The target is a phage baseplate plug family protein from Ruminococcus, possibly a single domain of it.

Target sequence: MRSRIEVDKNKMPYQFQIMLGGSIYSMEWQYNSTSRRFTCTLCDAQGMPLVYGEPLIYGNPLFAALSHGEILPPMEIMPLDESGETQEITWENFGETVFLTLDDEGESV

Starting minibinder: DIEIEEIALQPARNSKGDYIALIQIRYKADGKSFGAAKIVPYLRDIDAEVDFSIVHNNKTYDFTLKVLESKEDYIDVELTEGDKVEYFRVKILN

The predicted pose of the binder on its target:
């Protein structure tokens, strides 16, 4: 079962920190009404940008370009409707049927 | 200076089937609301502890969360930051 990250779309830009493997990462969530996309900017604990404006795309893990070159605890952040009824992210469905989900897919054996 | 407003716990299982959880914190600073989270072991046992940190404006705030009471849909916790102690009812999310 995937965890749901609670992000209030009405308070964007919204800042969220997550501690993974003893490190703190900061994410800023935004909505661009012109492009109709949610985006995330990822920073380290010192505010050093790692990824600028990563778009949330339905069913795609965020930050996939970083995942295999880093020695980090495995983390998959992905926008999903686990019912499968919705297959895109809109302003209207985010936080209603499509949720930002987190899964620890790590191999610990 | 930050003010912890709400703590929630999202249970999950890792790929090995171990019970884990995402602890989620909402805090207020500079008149705005912010979030923080950490993946922890599943916090159900009385006296279980986890540490977490929040960085805000280049200052690190270190906390220890200790389980005082465990029920089906919530845990009661003691949150310690240095000499400051606060108590929260942590909702278990599904």

All structures and binding effects described here were computed, not measured.

## Design 1: P11R

The replacement P11R was predicted to be deleterious. Binder Pro11, in strand 1, had no stable target contact, and the arginine variant could not be placed reliably on the target. Contacts did not explain the result.

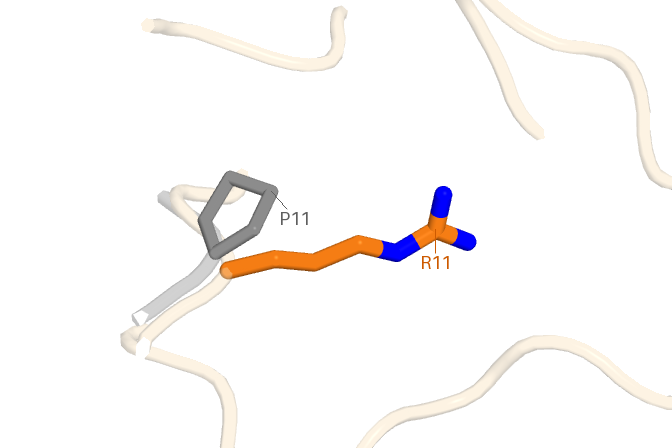
P11R overlaid on the earlier pose, with the old side chain gray, the new one orange and no target residue (blue in other close-ups) near enough to show. These views use one predicted model apiece and draw its polar contacts as dashes; the text counts only contacts that most of the models share.

## Design 2: A37E

With A37E, predicted binding was weaker. Binder Ala37, in strand 3, had rested against target Phe16 and Ile18 while its backbone paired with target Gln17 and Met19. The variant's placement was uncertain, but a larger, charged side chain probably suited this hydrophobic spot poorly.

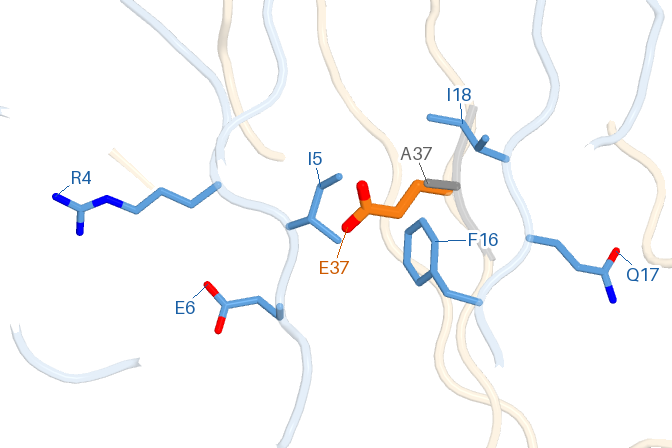
A37E overlaid on the earlier pose, near target Phe16, Gln17 and Ile18.

## Design 3: G35F and K38M

Together, G35F and K38M weakened the modelled interaction. In binder strand 3, Gly35 had hydrogen-bonded through its backbone to target Tyr14, Gln15 and Gln17, and Lys38 had lain against target Met19. No dependable complex emerged. A ring at position 35 may have crowded the paired strands, though neither replacement was tested alone.

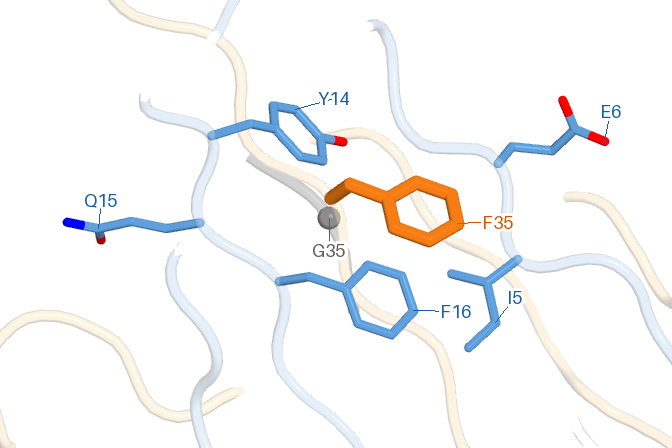
G35F overlaid on the earlier pose, near target Tyr14, Gln15 and Phe16.

## Design 4: S53P

S53P was predicted to be strongly beneficial, and this design became the current lead. Binder Ser53, in strand 4, had only grazed target Gln17, Met19 and Ile24. Proline packed against Met19 and Ile24, its nonpolar ring presumably suiting them better than a hydroxyl. Elsewhere, binder Gln10 gained packing and a hydrogen bond with target Arg4, and binder Pro41 met target Val109.

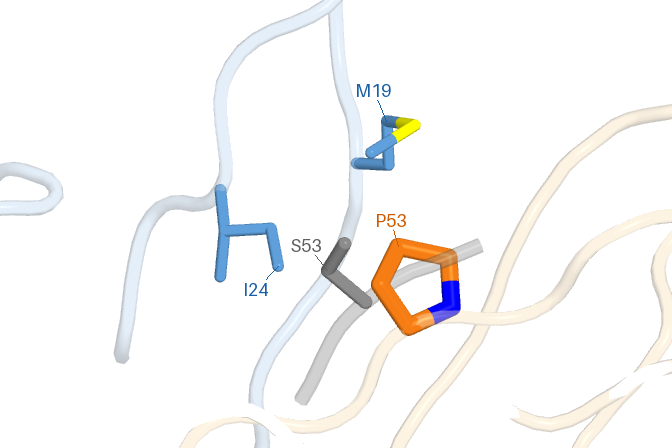
S53P beside target Met19 and Ile24.

## Design 5: Q10N and L43D

Predicted binding was stronger with Q10N and L43D, and both were carried forward. The binder's shorter Asn10 kept the hydrogen bond to the target Arg4 backbone but gave up glutamine's packing on target Ser3 and Arg4. Nearby, binder Ala12 reached target Arg2, and binder Asn14 hydrogen-bonded to target Asp104. Binder loop position 43 had no lasting contact before or after. Strand 1 may have settled more favorably, but the pair shared the credit.

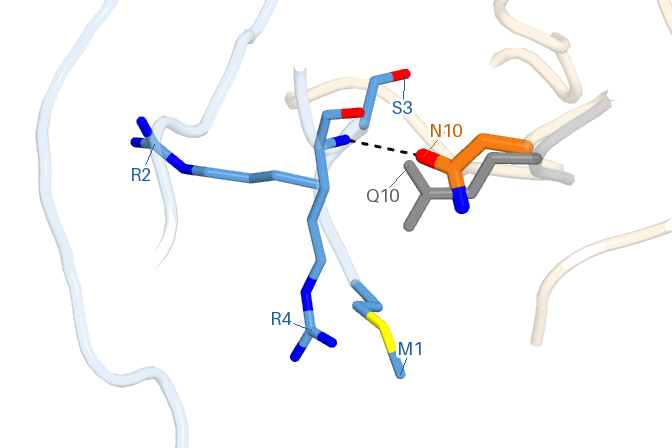
Q10N beside target Met1 through Arg4.

## Design 6: N10H and S15Q

N10H with S15Q made the modelled interaction much weaker. The binder shifted to a different pose, in which its His10 traded the bond to target Arg4 for contacts with target Arg2, Ser3, Leu102 and Asp103. In the binder's loop, Ser15 had hydrogen-bonded to Asp103 through both backbone and side chain, whereas Gln15 held nothing consistently. Histidine's new contacts apparently did not make up for the original arrangement.

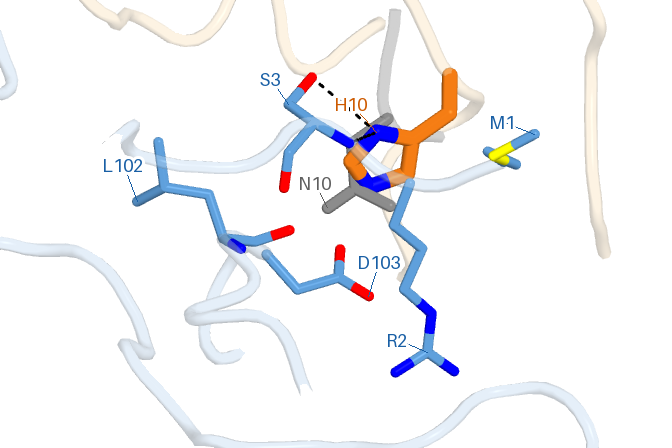
N10H with the old binder overlaid on the new pose, near target Arg2, Ser3, Leu102 and Asp103.

## Design 7: F34W and A36P

The pair F34W and A36P was predicted to be strongly deleterious. Binder Phe34 and Ala36 had touched target Gln15 and Gln17, respectively, and the variant found no reliable placement. Proline lacks a backbone NH and could have distorted strand 3, although tryptophan's bulk may also have mattered.

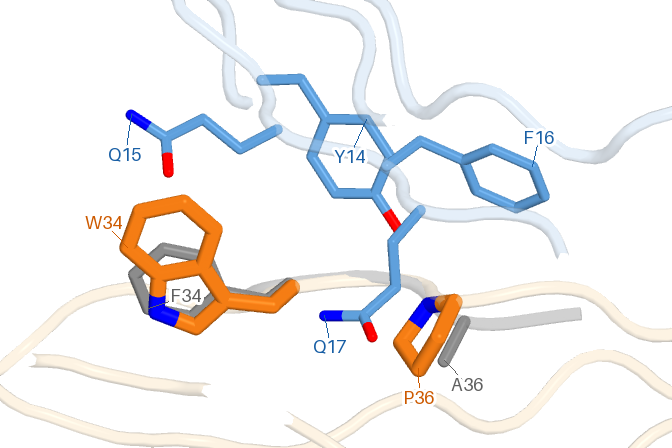
F34W and A36P overlaid on the earlier pose, near target Tyr14 through Gln17.

## Design 8: A36L and A37V

Predicted binding was much weaker after A36L and A37V. Binder Ala36 had sat against target Gln17, and binder Ala37 against target Phe16 and Ile18. The new complex was too uncertain to assign contacts. Since both glutamate and nonpolar valine at position 37 accompanied losses, limited space was a plausible explanation, though Leu36 could have contributed here.

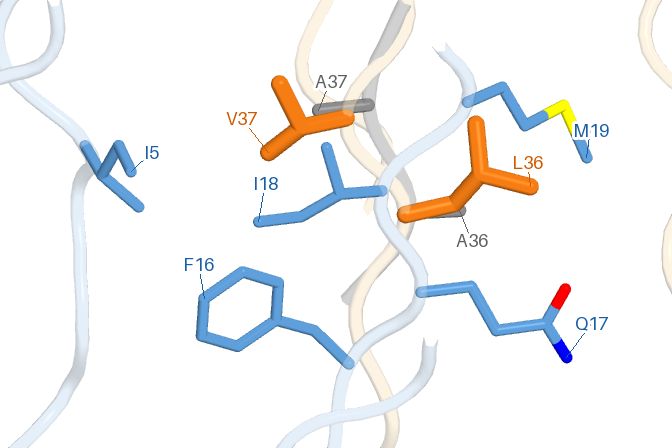
A36L and A37V near target Phe16, Gln17, Ile18 and Met19.

## Design 9: A12Y and S15Y

With A12Y and S15Y, the modelled interaction weakened sharply. Binder Ala12 had contacted target Arg2 and Ser3; tyrosine instead touched target Met1 and Ser3 and hydrogen-bonded to target Asp104. Binder Tyr15 leaned on target Glu105, giving up serine's bonds to target Asp103. Binder Arg13, Asn14 and Lys16 also lost their contacts with target Met1, Asp104 and Glu105, respectively. The rings probably displaced this closely fitted segment.

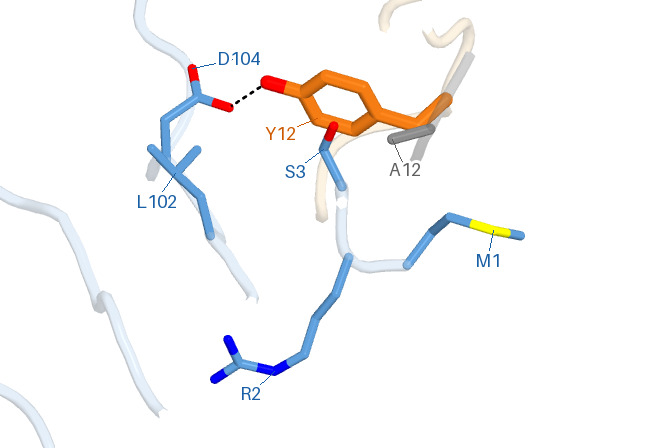
A12Y near target Met1, Arg2, Ser3, Leu102 and Asp104.

## Design 10: A12G and R26E

A12G and R26E were predicted to be beneficial, and this design took over as the current lead. In binder strand 2, Arg26 had placed a positive charge near target Lys11. Glutamate formed a salt bridge with that lysine and both packed against and hydrogen-bonded to target Tyr14.

Binder Gly12 only brushed the target's N-terminus, where alanine had packed, while binder Asn10 gained hydrogen bonds to target Ser3 and Glu6. A few contacts disappeared, including the bond from binder Gln24 to the target Arg4 backbone. Both charge reversal and extra room could have helped.

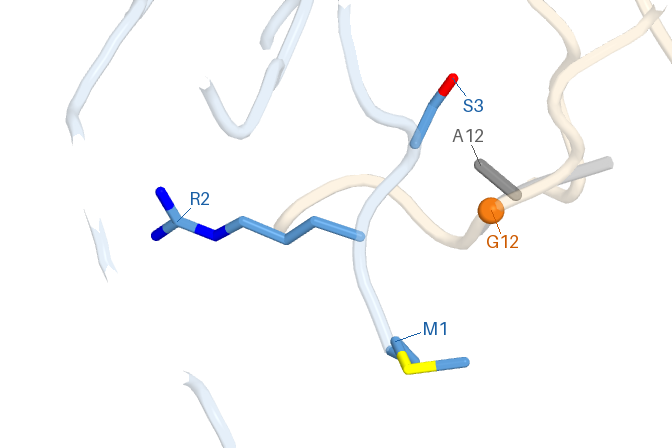
A12G beside target Met1, Arg2 and Ser3.

## Design 11: I20V and I39L

I20V with I39L was predicted to be neutral, so the current lead stayed. Binder Val20 packed against target Val109, which isoleucine had only skimmed. Binder Leu39 kept isoleucine's contacts with target Leu102 and Asp104, exchanging target Ser108 for Leu20 and Val109. Binder Pro53 lost touch with target Ile24. This region seemed to tolerate modest reshaping of aliphatic side chains.

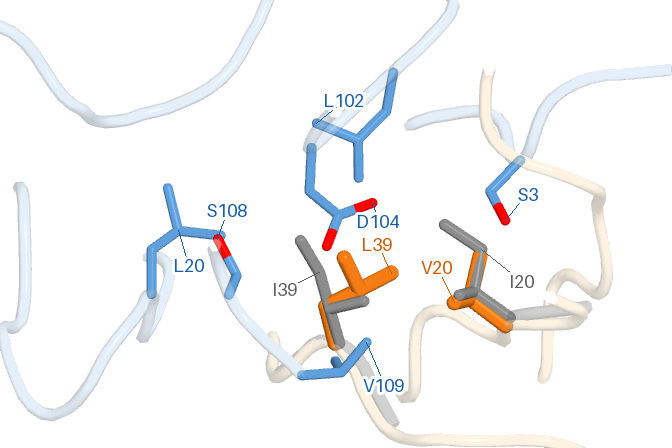
I20V and I39L near target Leu20, Leu102, Asp104, Ser108 and Val109.

## Design 12: G35Y and V55Q

The modelled interaction became much weaker with G35Y and V55Q. Binder Tyr35 reached target Lys11, Tyr14 and Phe16, but of glycine's backbone bonds it kept only the pairing with target Gln17. Binder Glu26 and Gln24 lost contact with Tyr14 and Phe16, respectively. Binder Gln55 preserved valine's backbone bond to Gln17 and added packing on target Ile24. As with phenylalanine earlier, a ring at position 35 probably crowded the site, though it was not tested alone.

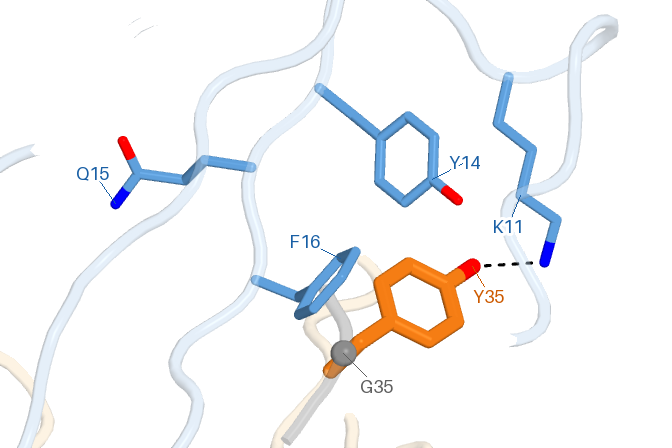
G35Y near target Lys11, Tyr14, Gln15 and Phe16.

## Design 13: D18Q

D18Q left predicted binding essentially unchanged and was not kept. Binder Asp18, in strand 2, had rested on target Val109, whereas glutamine only grazed it and target Gly106. Binder Gln24 picked up target Ile5. Neither the charge nor the packing at position 18 appeared critical.

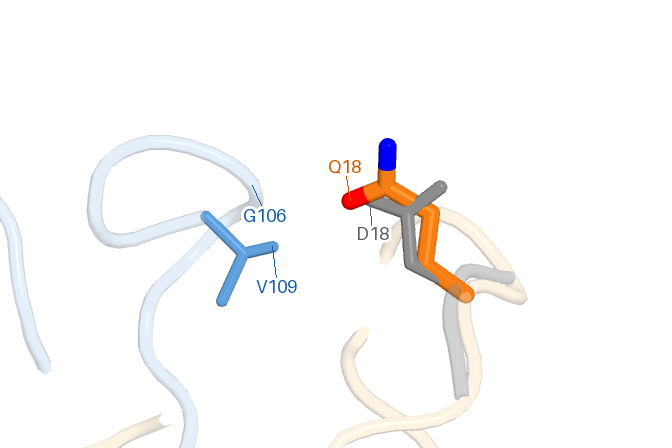
D18Q near target Gly106 and Val109.

## Design 14: G12L and N14Q

G12L combined with N14Q was predicted to be highly deleterious. Binder Leu12 packed on target Ser3 and Leu102, where glycine had made little contact, but binder Asn10 lost its bonds to target Ser3 and Glu6. Binder Gln14 did not retain asparagine's hydrogen bond to target Asp104. The larger side chains likely disturbed strand 1's polar contacts.

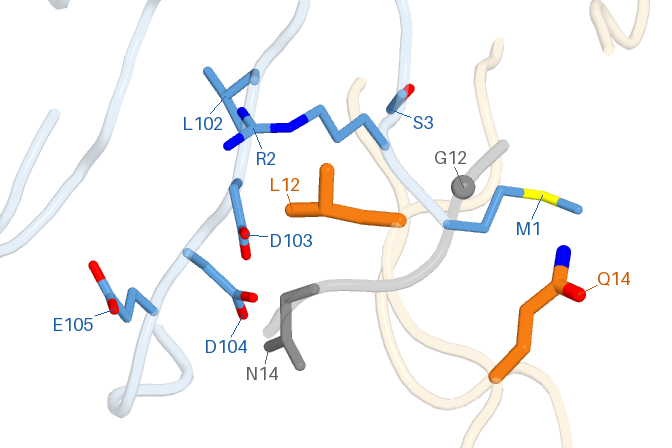
G12L and N14Q near target Ser3, Leu102 and Asp104.

## Design 15: G12A and I20L

G12A and I20L gave much weaker predicted binding. Binder Ala12 regained its packing on target Arg2 and Ser3, and again binder Asn10 lost its bonds to target Ser3 and Glu6. Binder Leu20, like isoleucine, had little target contact. Even a methyl group at position 12 seemed to interfere with Asn10, although a contribution from Leu20 could not be excluded.

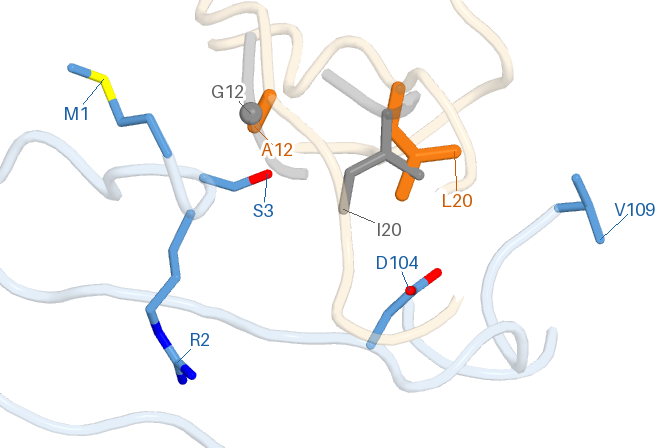
G12A and I20L near target Arg2, Ser3, Asp104 and Val109.

## Design 16: Q24P and E26N

Q24P with E26N weakened the modelled interaction. Binder Gln24 had hydrogen-bonded to the target Glu6 backbone and packed on target Glu6 and Phe16; proline maintained none of this. The binder's uncharged Asn26 scarcely reached target Lys11, losing the salt bridge and the contacts with target Tyr14. Binder Gly35 also lost its bond to Tyr14. Either replacement could have accounted for the decline.

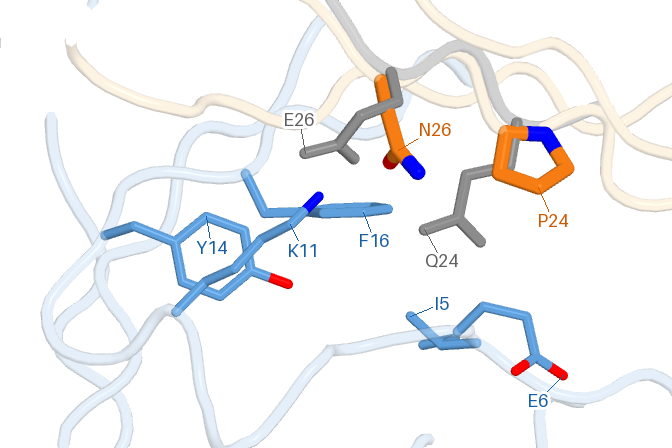
Q24P and E26N near target Glu6, Lys11, Tyr14 and Phe16.

## Design 17: N10Q

On its own, N10Q was predicted to be strongly deleterious. Binder Gln10 kept the hydrogen bonds to target Ser3 and Glu6 and added packing on Ser3, but lost asparagine's bond to the target Arg4 backbone. Binder Leu22 also parted from target Leu102. In this setting, an extra methylene apparently put the amide out of position.

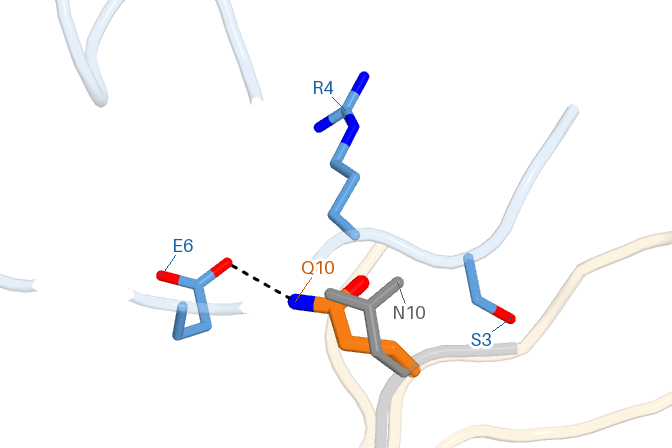
N10Q beside target Ser3, Arg4 and Glu6.

## What the predictions favor

Design 10 was the best overall. It carried Q10N, A12G, R26E, L43D and S53P, and its predicted binding was much stronger than that of the starting design.

Final minibinder: DIEIEEIALNPGRNSKGDYIALIQIEYKADGKSFGAAKIVPYDRDIDAEVDFPIVHNNKTYDFTLKVLESKEDYIDVELTEGDKVEYFRVKILN

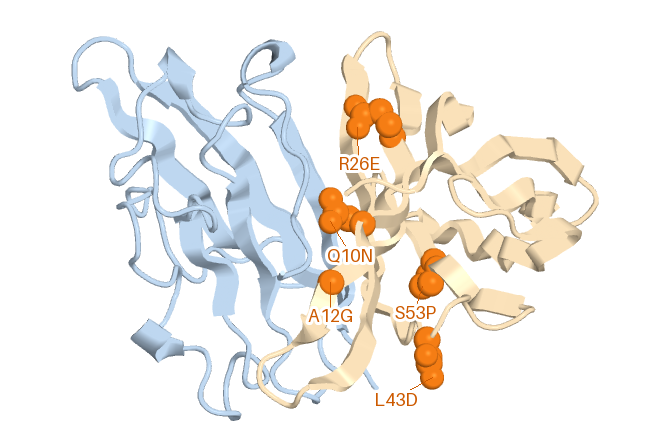
The final complex, with the target pale blue, the binder pale orange and side chains that differ from the start as orange spheres.

The predictions favored backbone pairing between binder strand 3 and target Gln15 through Met19, with small residues at binder positions 35 to 37. Beside it, binder Pro53 supplied nonpolar packing against target Met19 and Ile24. In binder strand 2, the preferred residues were acidic Glu26 facing target Lys11 and Tyr14, and Gln24 reaching target Glu6 and Phe16.

Along the target's N-terminus, the models favored the short amide of binder Asn10, with Gly12 leaving room. Binder Asn14 and Ser15 provided compact polar partners for target Asp104 and Asp103. Binder positions 20 and 39 tolerated a paired aliphatic swap, and position 18 accepted glutamine. Only Pro53 and Asn10 were shown to be improvements in isolation; most other preferences rested on paired replacements.

The predictions argued against larger side chains at binder positions 10, 12, 14, 15 and 35 to 37, proline at 24 or 36, removing Pro11, and positive charge facing target Lys11. New side-chain contacts repeatedly failed to improve predicted binding when existing hydrogen bonds were lost.